# Fitting a helical minibinder to the ribosomal processing protease Prp

Lysine is a demanding partner at an interface: its charged tip needs water or a polar group, while its flexible stem is hydrocarbon. This site on Prp, a bacterial ribosomal processing cysteine protease, mixes lysines with nonpolar and acidic residues across strands and loops. An 84-residue minibinder must complement that patchwork well enough to pay for the water it displaces.

Target sequence: MVKVTIYKDPDGRYEGFDCTGHARYADVGQDIVCAGVSALVINTINSVENLTENAAEAESDEETGEIRFRFKGQADANGKLLMDSLVLGLEGIQVNYGNNYLVLKIKEV

Starting binder sequence: SFRPEALPGASDEEKVPLIAQMIREGKTELLSDDDLDRALDASIELFDEARANGDEELAEIALGLINDMHAVSKEIYERKRAAQ

Predicted structure:
């Protein structure tokens, strides 16, 4: 199962996300969801870094496949739009493939 | 008197039944978001292991725990937002 945690501050502004999960327990549905989530997450990181002026950091763990992404400052309107787009895509995956493959959590920090 | 194998000092796997019982009893106001996160992660690991082992009954139990803990976590977040 894949888990994505979206971090927001008390004002509801995005601070970043974590993406964790295991592909080794995958049936075909889990493989499809893992690929879709990975594509959305990586595209979001790259879009923030290459298409906006937001300062951000992204790290991945090669053993676990965990991805951590954080804005260094307050995300601007472009950063917000890209994060909204990520959440929209992840919600779409949950609707199409069910809750057996993806947990999407929002956490205030 | 109750047994002192409660949440402090318990492993993440041992916390899952205790947190599940608190949810069933409606004692969700006593749960920290950090304890819920740990129990949710342990339940996901249980689900993944049960599926890998072909234990469909255990996988269904773990999925129910995941859904319950996720719903309570969302409720806690929404309550914090409403209180601001």
């Amino acid at each position: 199962m894949v888990k994505v945690t979206i971090y927001k501050d008390p004002d509801g502004r995005y601070e970043g996300f974590d993406c964790t999960g295991h592909a080794r327990y995958a049936d075909v549905g889990q493989d499809i969801v893992c690929a879709g989530v990975s594509a959305l997450v990586i595209n979001t990181i790259n879009s923030v870094e290459n298409l906006t002026e937001n300062a951000a950091e992204a790290e991945s763990d090669e053993e676990t496949g965990e991805i951590r992404f954080r804005f260094k400052g307050q995300a601007d309107a472009n950063g917000k739009l890209l994060m909204d787009s990520l959440v929209l895509g992840l919600e779409g995956i949950q609707v199409n493939y069910g809750n057996n493959y993806l947990v999407l959590k929002i956490k205030e920090v | 008197s109750f047994r002192p194998e409660a949440l402090p000092g318990a492993s993440d796997e041992e916390k899952v039944p205790l947190i599940a019982q608190m949810i069933r009893e409606g004692k969700t106001e006593l749960l920290s978001d950090d304890d819920l996160d740990r129990a949710l992660d342990a339940s996901i690991e249980l689900f993944d292991e049960a599926r890998a082992n072909g234990d469909e009954e255990l996988a269904e139990i773990a999925l129910g725990l995941i859904n319950d803990m996720h719903a309570v976590s969302k409720e806690i977040y929404e309550r914090k937002r409403a209180a601001q």

All structures and binding outcomes here are computed predictions, and none comes from an assay. Every mutation is in the binder, and each mutant is built on and compared with the baseline, the best design so far.

## p.Ile44Phe and p.Glu49Leu

Ile44, on helix 2, rests against target Met1 and Lys3, while Glu49 has no lasting partner. The pair is likely to be very detrimental to binding, and the baseline stands. No reliable bound arrangement emerges. A rigid ring may fit poorly at position 44, but this mutant alone cannot separate the mutations.

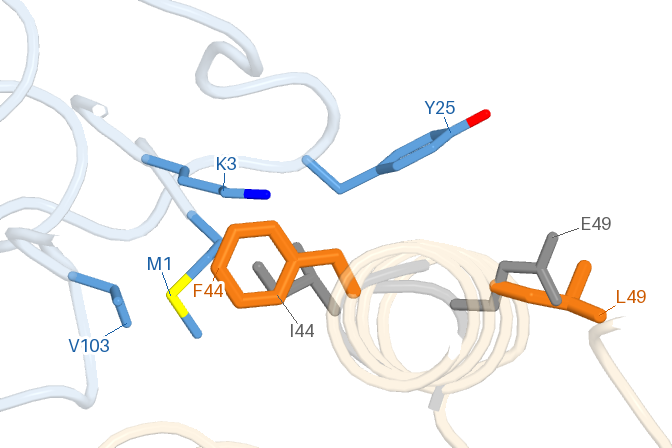
The p.Ile44Phe and p.Glu49Leu sites, with old side chains in gray, new ones in orange, and target Met1, Lys3, Tyr25 and Val103 in blue. Throughout, dashed lines are the polar contacts of just the one model drawn; the text counts only contacts that most of the models share.

## p.Leu40Gln and p.His70Ile

Leu40, on helix 2, grazes target Lys3. His70, on helix 3, lies against target Val103 and hydrogen-bonds to the Leu104 backbone. The mutant's predicted binding parallels the baseline, so it is not kept. Gln40 gains a hydrogen bond to Lys3, while Ile70 retains the packing but cannot bond to the backbone. Gain and loss may cancel.

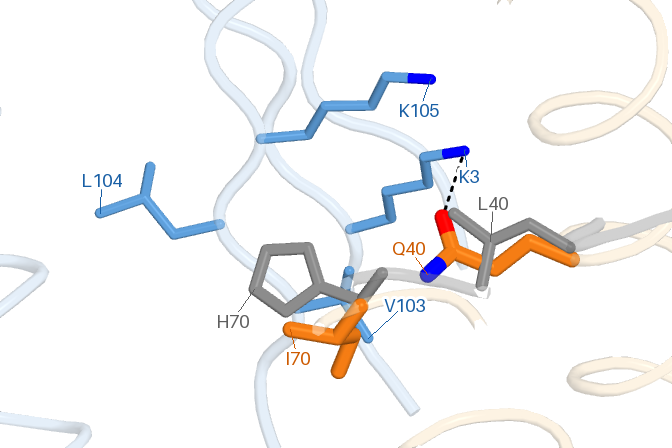
The p.His70Ile and p.Leu40Gln sites with target Lys3, Val103, Leu104 and Lys105.

## p.Ile44Met

Ile44, the neighbor of target Met1 and Lys3, becomes unbranched. Predicted binding holds steady, and isoleucine stays. Met44 covers the same residues, and binder Leu63 and Asn67 pick up contacts with target Asn99, to no clear benefit. Flexible methionine can probably adapt to a space that a phenyl ring might crowd.

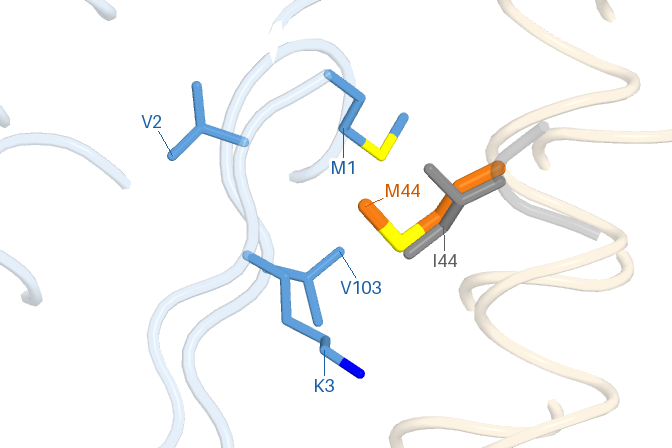
The p.Ile44Met site with target Met1, Val2, Lys3 and Val103.

## p.Leu36Val and p.Asp41Asn

On helix 2, Leu36 makes no persistent target contact, and Asp41 forms a salt bridge with target Lys3. Following these mutations, the modelled complex is more stable, and both enter the baseline.

Val36 stays out of contact, Asn41 hydrogen-bonds to Lys3, and binder Asp37 loses its bridge to target Lys107. A neutral amide seems sufficient at position 41, but the contacts do not explain the gain, and neither mutation can be credited alone.

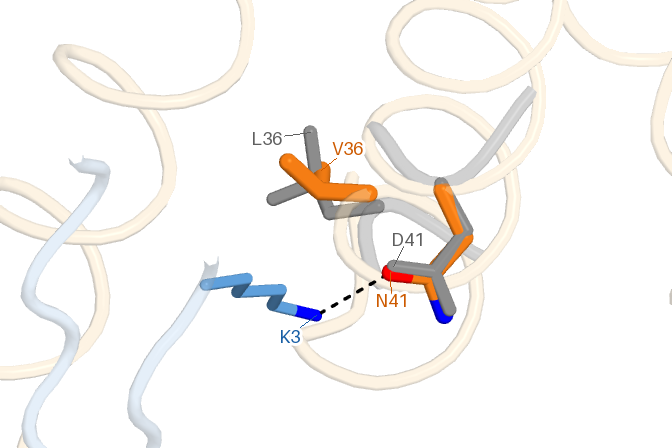
The p.Asp41Asn and p.Leu36Val sites with target Lys3.

## p.Asp37Phe and p.Ile66Gln

Asp37, on helix 2, pairs with the charges of target Lys3 and Lys105. Ile66, on helix 3, sits against target Met1. If tested, this mutant should come out far behind the baseline, and it is set aside. Its placement on Prp is uncertain. Depriving the lysines of an acid could hurt, as could putting a polar amide beside methionine.

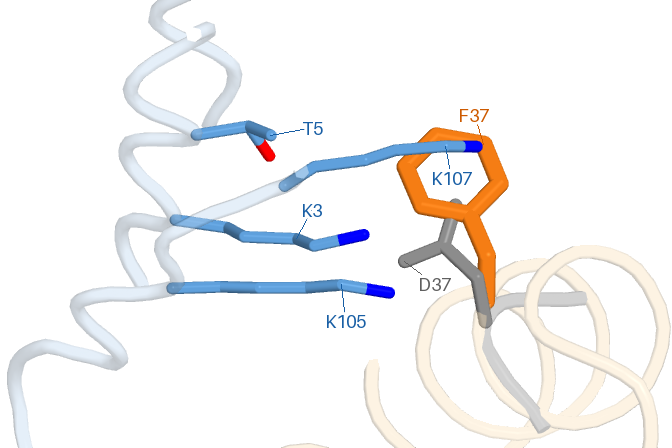
The p.Asp37Phe site, overlaid on the earlier design's pose, with target Lys3, Thr5, Lys105 and Lys107.

## p.Asp33Leu and p.Ala52Met

Toward opposite ends of helix 2, Asp33 bridges to target Lys105 and Lys107, and Ala52 touches target Tyr25. Once these mutations are introduced, the predicted interaction weakens sharply, and neither is kept. There is no dependable model of the new contacts. Lost charge pairing and crowding at Tyr25 are both plausible causes.

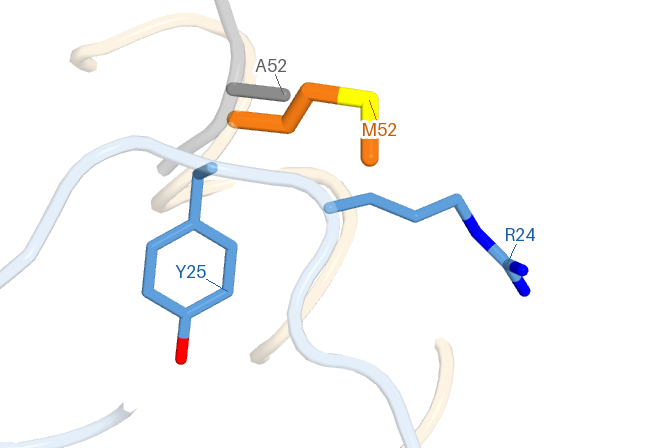
The p.Ala52Met site with target Arg24 and Tyr25.

## p.Glu49Leu

Glu49, which now brushes target Arg24, is changed on its own. The mutation is likely neutral for binding and is not carried forward. Leu49 finds no regular partner. This tolerance points to Phe44 as the problem in the first mutant, although the baseline has since changed.

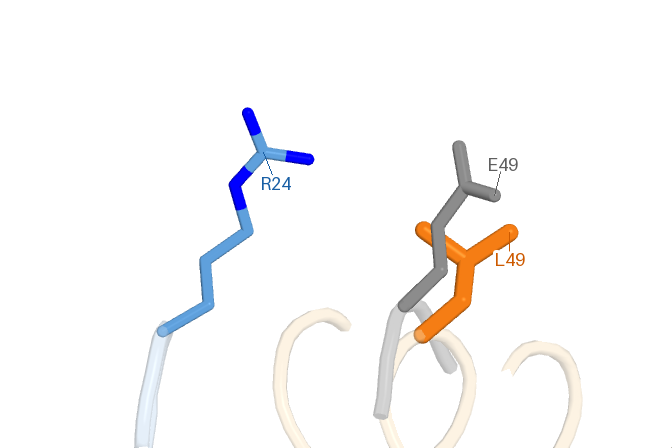
The p.Glu49Leu site with target Arg24.

## p.Asp48Leu and p.Arg51Met

On helix 2, Asp48 hydrogen-bonds to the backbone of target Met1, and Arg51 to target Gln30. The mutant is predicted to underperform the baseline by a wide margin and is dropped. It cannot be positioned with confidence. Nonpolar replacements cannot reproduce those hydrogen bonds, which may loosen this end of the helix.

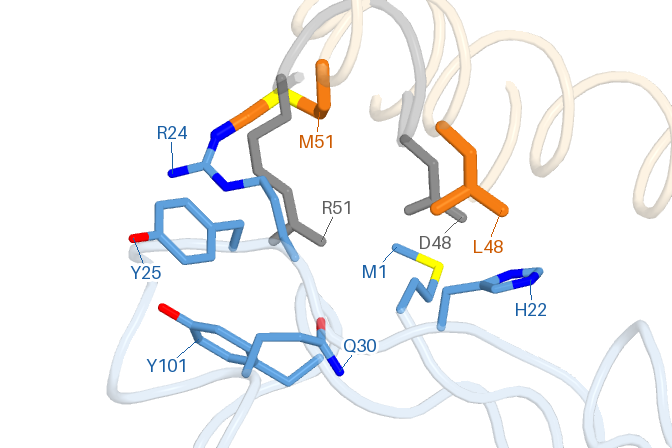
The p.Asp48Leu and p.Arg51Met sites with target residues including Met1, Arg24, Tyr25 and Gln30.

## p.Asp34Phe and p.Asp37Ala

Asp34, also on helix 2, pairs with target Lys107, and Asp37 with target Lys3 and Lys105. Computed binding is much lower, so the aspartates remain. No trustworthy complex is available to inspect, but removing negative charge opposite a lysine cluster is a reasonable explanation.

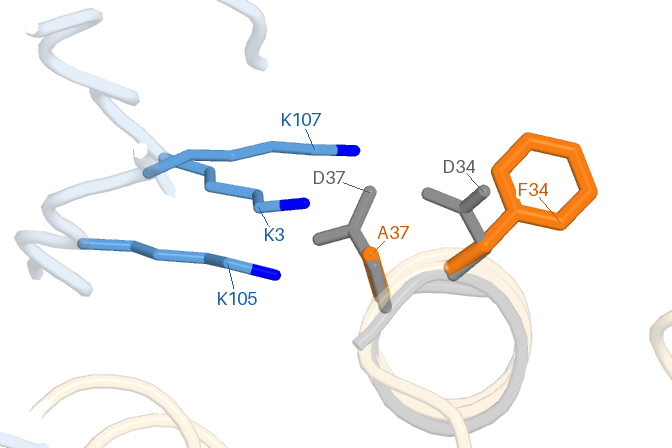
The p.Asp37Ala and p.Asp34Phe sites, overlaid on the earlier design's pose, with target Lys3, Lys105 and Lys107.

## p.Pro8Glu and p.Met22Ala

Pro8 lies in a loop and Met22 on helix 1, and neither consistently touches Prp. With both replaced, the complex is predicted to be more stable, and this becomes the baseline.

The new residues also stay off the interface, and binder Asp34 loses its bridge to target Lys107, so contacts do not account for the improvement. Either mutation might act through the binder's fold, or the added negative charge might help from a distance.

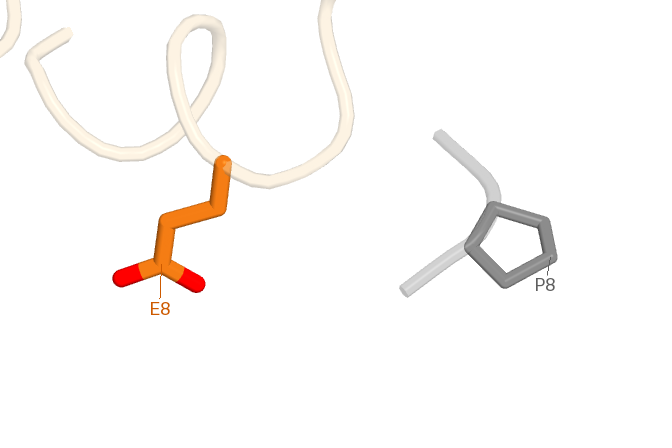
The p.Pro8Glu site, with the old binder overlaid on the new pose and no target residue near enough to draw.

## p.Asp48Phe and p.Gln84Lys

Asp48 bonds to the target's Met1 backbone. Gln84, at the binder's tail, touches target Pro10 and hydrogen-bonds to target Glu108. This mutant is expected to fall well behind the baseline and is discarded.

Phe48 leans on target Met1 and Arg24 without the backbone bond, and binder Ser73 stops packing against target Lys105. Lys84 bonds to the Pro10 backbone and bridges to Glu108. Those attractive contacts may be too little to repay the loss of Asp48.

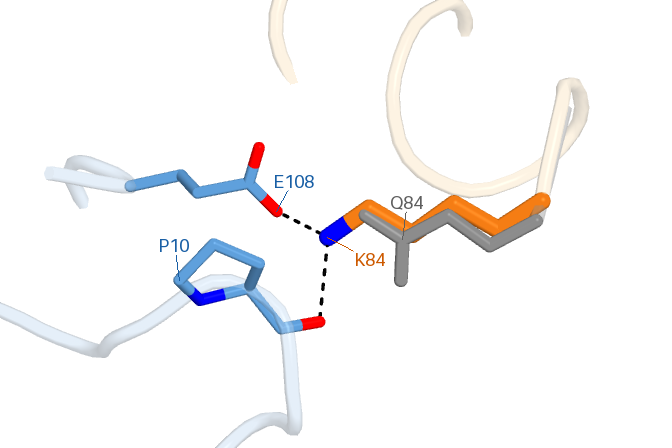
The p.Gln84Lys site with target Pro10 and Glu108.

## p.Asp34Tyr and p.Asp37Ile

Asp34 now lacks a stable partner, while Asp37 still bridges to target Lys3 and Lys105. With these mutations, the modelled interaction weakens greatly, and the baseline is retained. The bound geometry is unresolved. Asp37 is the common loss in this mutant and two earlier ones, suggesting that its charge matters, although it is never changed alone.

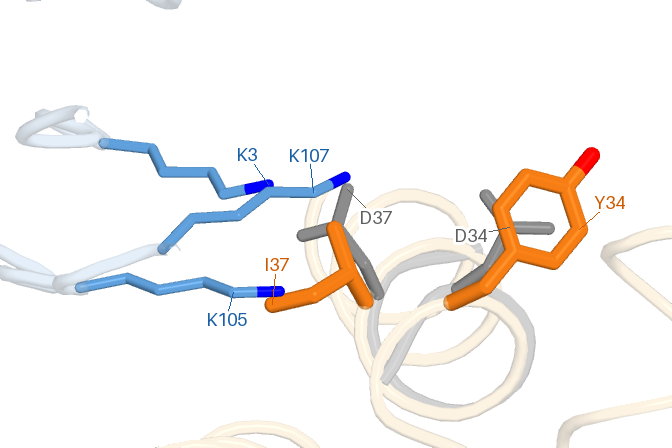
The p.Asp37Ile and p.Asp34Tyr sites, overlaid on the earlier design's pose, with target Lys3, Lys105 and Lys107.

## p.Asn41Tyr and p.Lys80Arg

Asn41 hydrogen-bonds to target Lys3, and Lys80, on helix 3, pairs with target Glu108. Together the mutations are likely to harm binding severely, and neither is adopted. Arg80 preserves the salt bridge, whereas Tyr41 has no sustained target contact. Suspicion therefore falls on losing the compact hydrogen-bond acceptor at position 41.

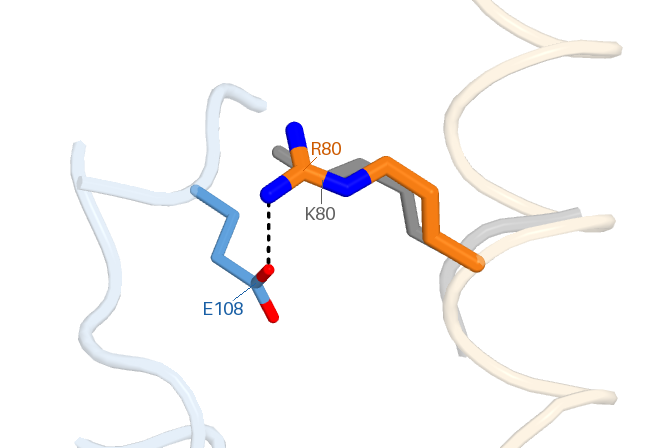
The p.Lys80Arg site with target Glu108.

## p.Ile66Val

Ile66, which now only skims target Met1 and Val103, is shortened by one carbon. Predicted binding is higher, and Val66 joins the baseline. Despite being smaller, it packs against Met1. Trimming the side chain may let the surfaces settle together while keeping the contact nonpolar.

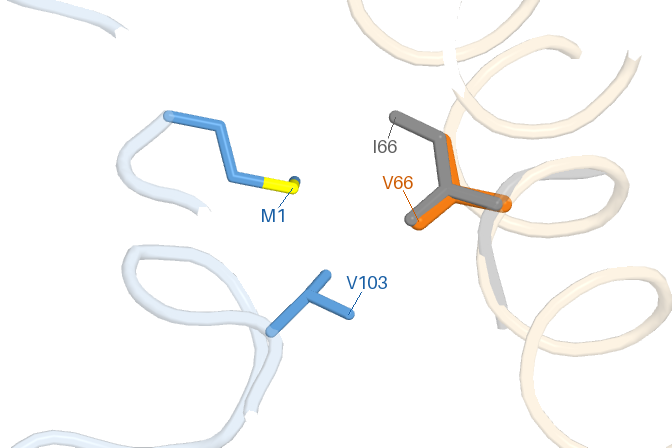
The p.Ile66Val site with target Met1 and Val103.

## p.Ser73Asn

Ser73, on helix 3, both touches and hydrogen-bonds to target Lys105. Following the mutation, the computed complex is less stable, so serine stays. Asn73 keeps the packing but loses the bond. Although an amide can accept hydrogen bonds, its longer reach probably misplaces the oxygen here.

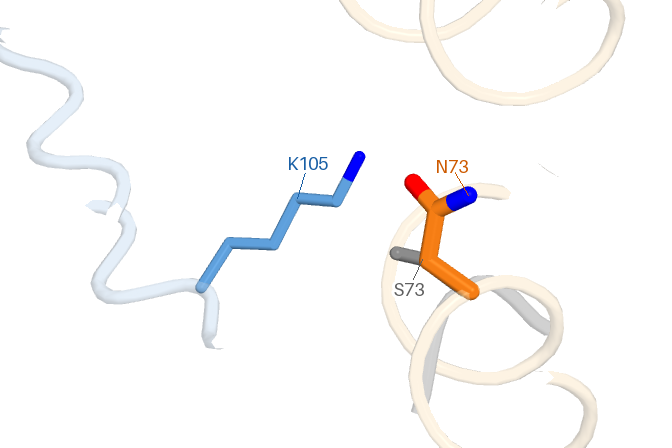
The p.Ser73Asn site with target Lys105.

## p.Lys80His

Lys80 lies along target Glu108 and forms a salt bridge with it. The histidine mutant is predicted to come out level with the baseline and is not kept. His80 disengages, while binder Ala52 gains contact with target Tyr25. The bridge may be worth little, as is common for water-exposed ion pairs, or the new packing may compensate.

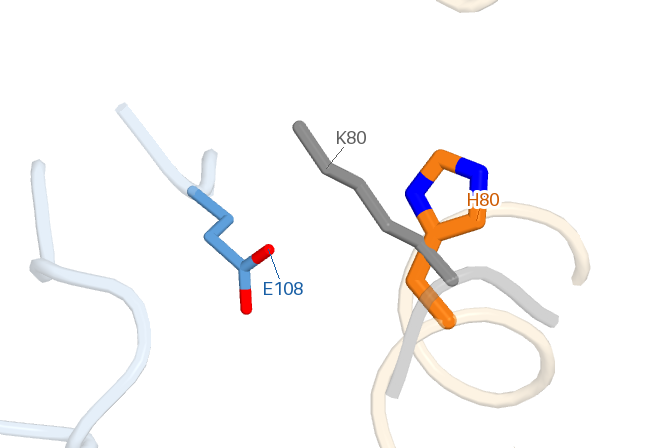
The p.Lys80His site with target Glu108.

## p.Asn41Trp and p.Glu49Asp

Asn41 accepts a hydrogen bond from target Lys3, and Glu49 has no settled partner. Once both are changed, the predicted interaction weakens markedly, and the baseline holds.

Trp41 presses against target Lys3 and Thr20 without that bond, Asp49 bridges to target Arg24, and binder Arg81 loses its bond to the target's Pro10 backbone. As with tyrosine, a bulky ring seems a poor substitute for a small polar group at position 41.

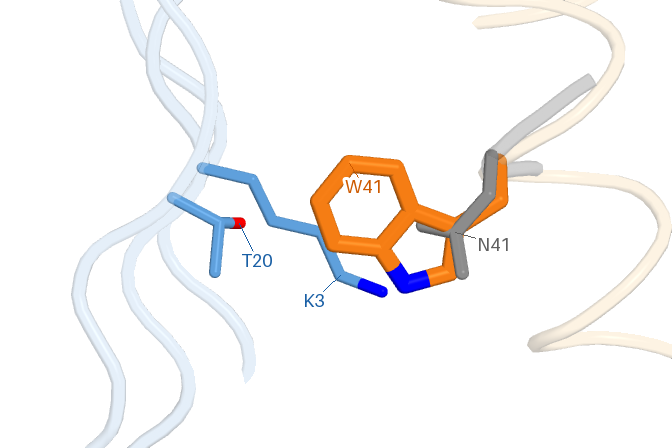
The p.Asn41Trp site with target Lys3 and Thr20.

## p.Arg51Val and p.Leu63Asp

Arg51 now rests on target Tyr25 and bridges to target Asp27. Leu63, on helix 3, lies against target Asn100. The pair is likely to be highly detrimental to binding and is not retained.

Val51 loses touch with Prp, and Asp63 scarcely reaches Asn100. Binder Asp33, Tyr77 and Arg81 also lose contacts with target Lys107, Glu108 and Pro10, respectively. Such distant losses suggest that one or both mutations shift the whole binder.

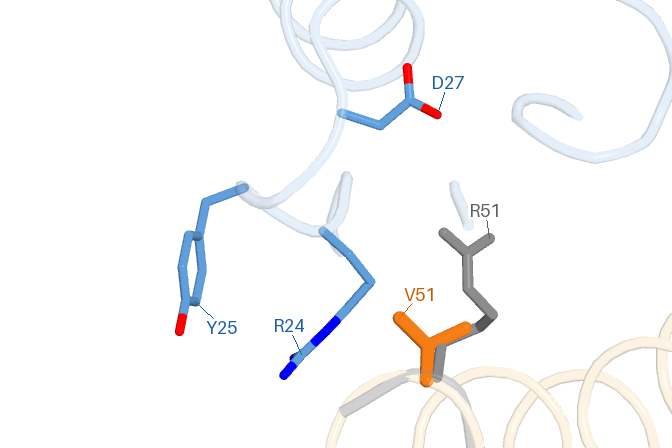
The p.Arg51Val site with target Arg24, Tyr25 and Asp27.

## The resulting design

The best design in the series carries p.Pro8Glu, p.Met22Ala, p.Leu36Val, p.Asp41Asn and p.Ile66Val. It is predicted to bind far better than the start, and its interface is modelled with confidence.

Final binder sequence: SFRPEALEGASDEEKVPLIAQAIREGKTELLSDDDVDRALNASIELFDEARANGDEELAEIALGLVNDMHAVSKEIYERKRAAQ

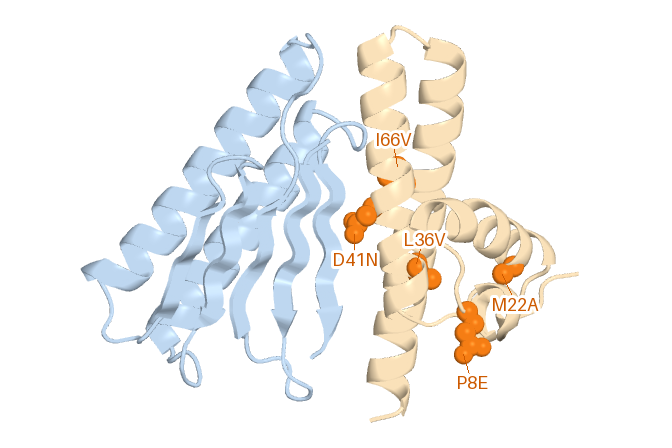
The whole final complex, with the target pale blue, the binder pale orange, and side chains that differ from the start as orange spheres.

## What Prp wants from a binder

The predictions favor short, oxygen-bearing side chains facing target Lys3, Lys105 and Lys107. Binder Asp33 and Asp37 supply negative charge, while Asn41 and Ser73 accept hydrogen bonds. Around target Met1, they favor nonpolar binder residues of the proper size: isoleucine or methionine at 44 and valine at 66, alongside Phe47, with Asp48 holding the target backbone.

Binder Arg51 offers the length and charge to reach target Tyr25 and Asp27. On helix 3, Leu63, His70 and Tyr77 add packing and Arg81 adds polar contacts, though their individual contributions are untested. Positions 49 and 80 appear more forgiving.

The predictions argue against replacing the acids at 33, 37 and 48 with nonpolar residues, putting aromatic rings at 41 or 44, lengthening Ser73, stripping the charge from 51, or making 63 or 66 polar. Except for Ser73, these cautions rest on paired mutations, so they are most persuasive where different pairs point to the same position.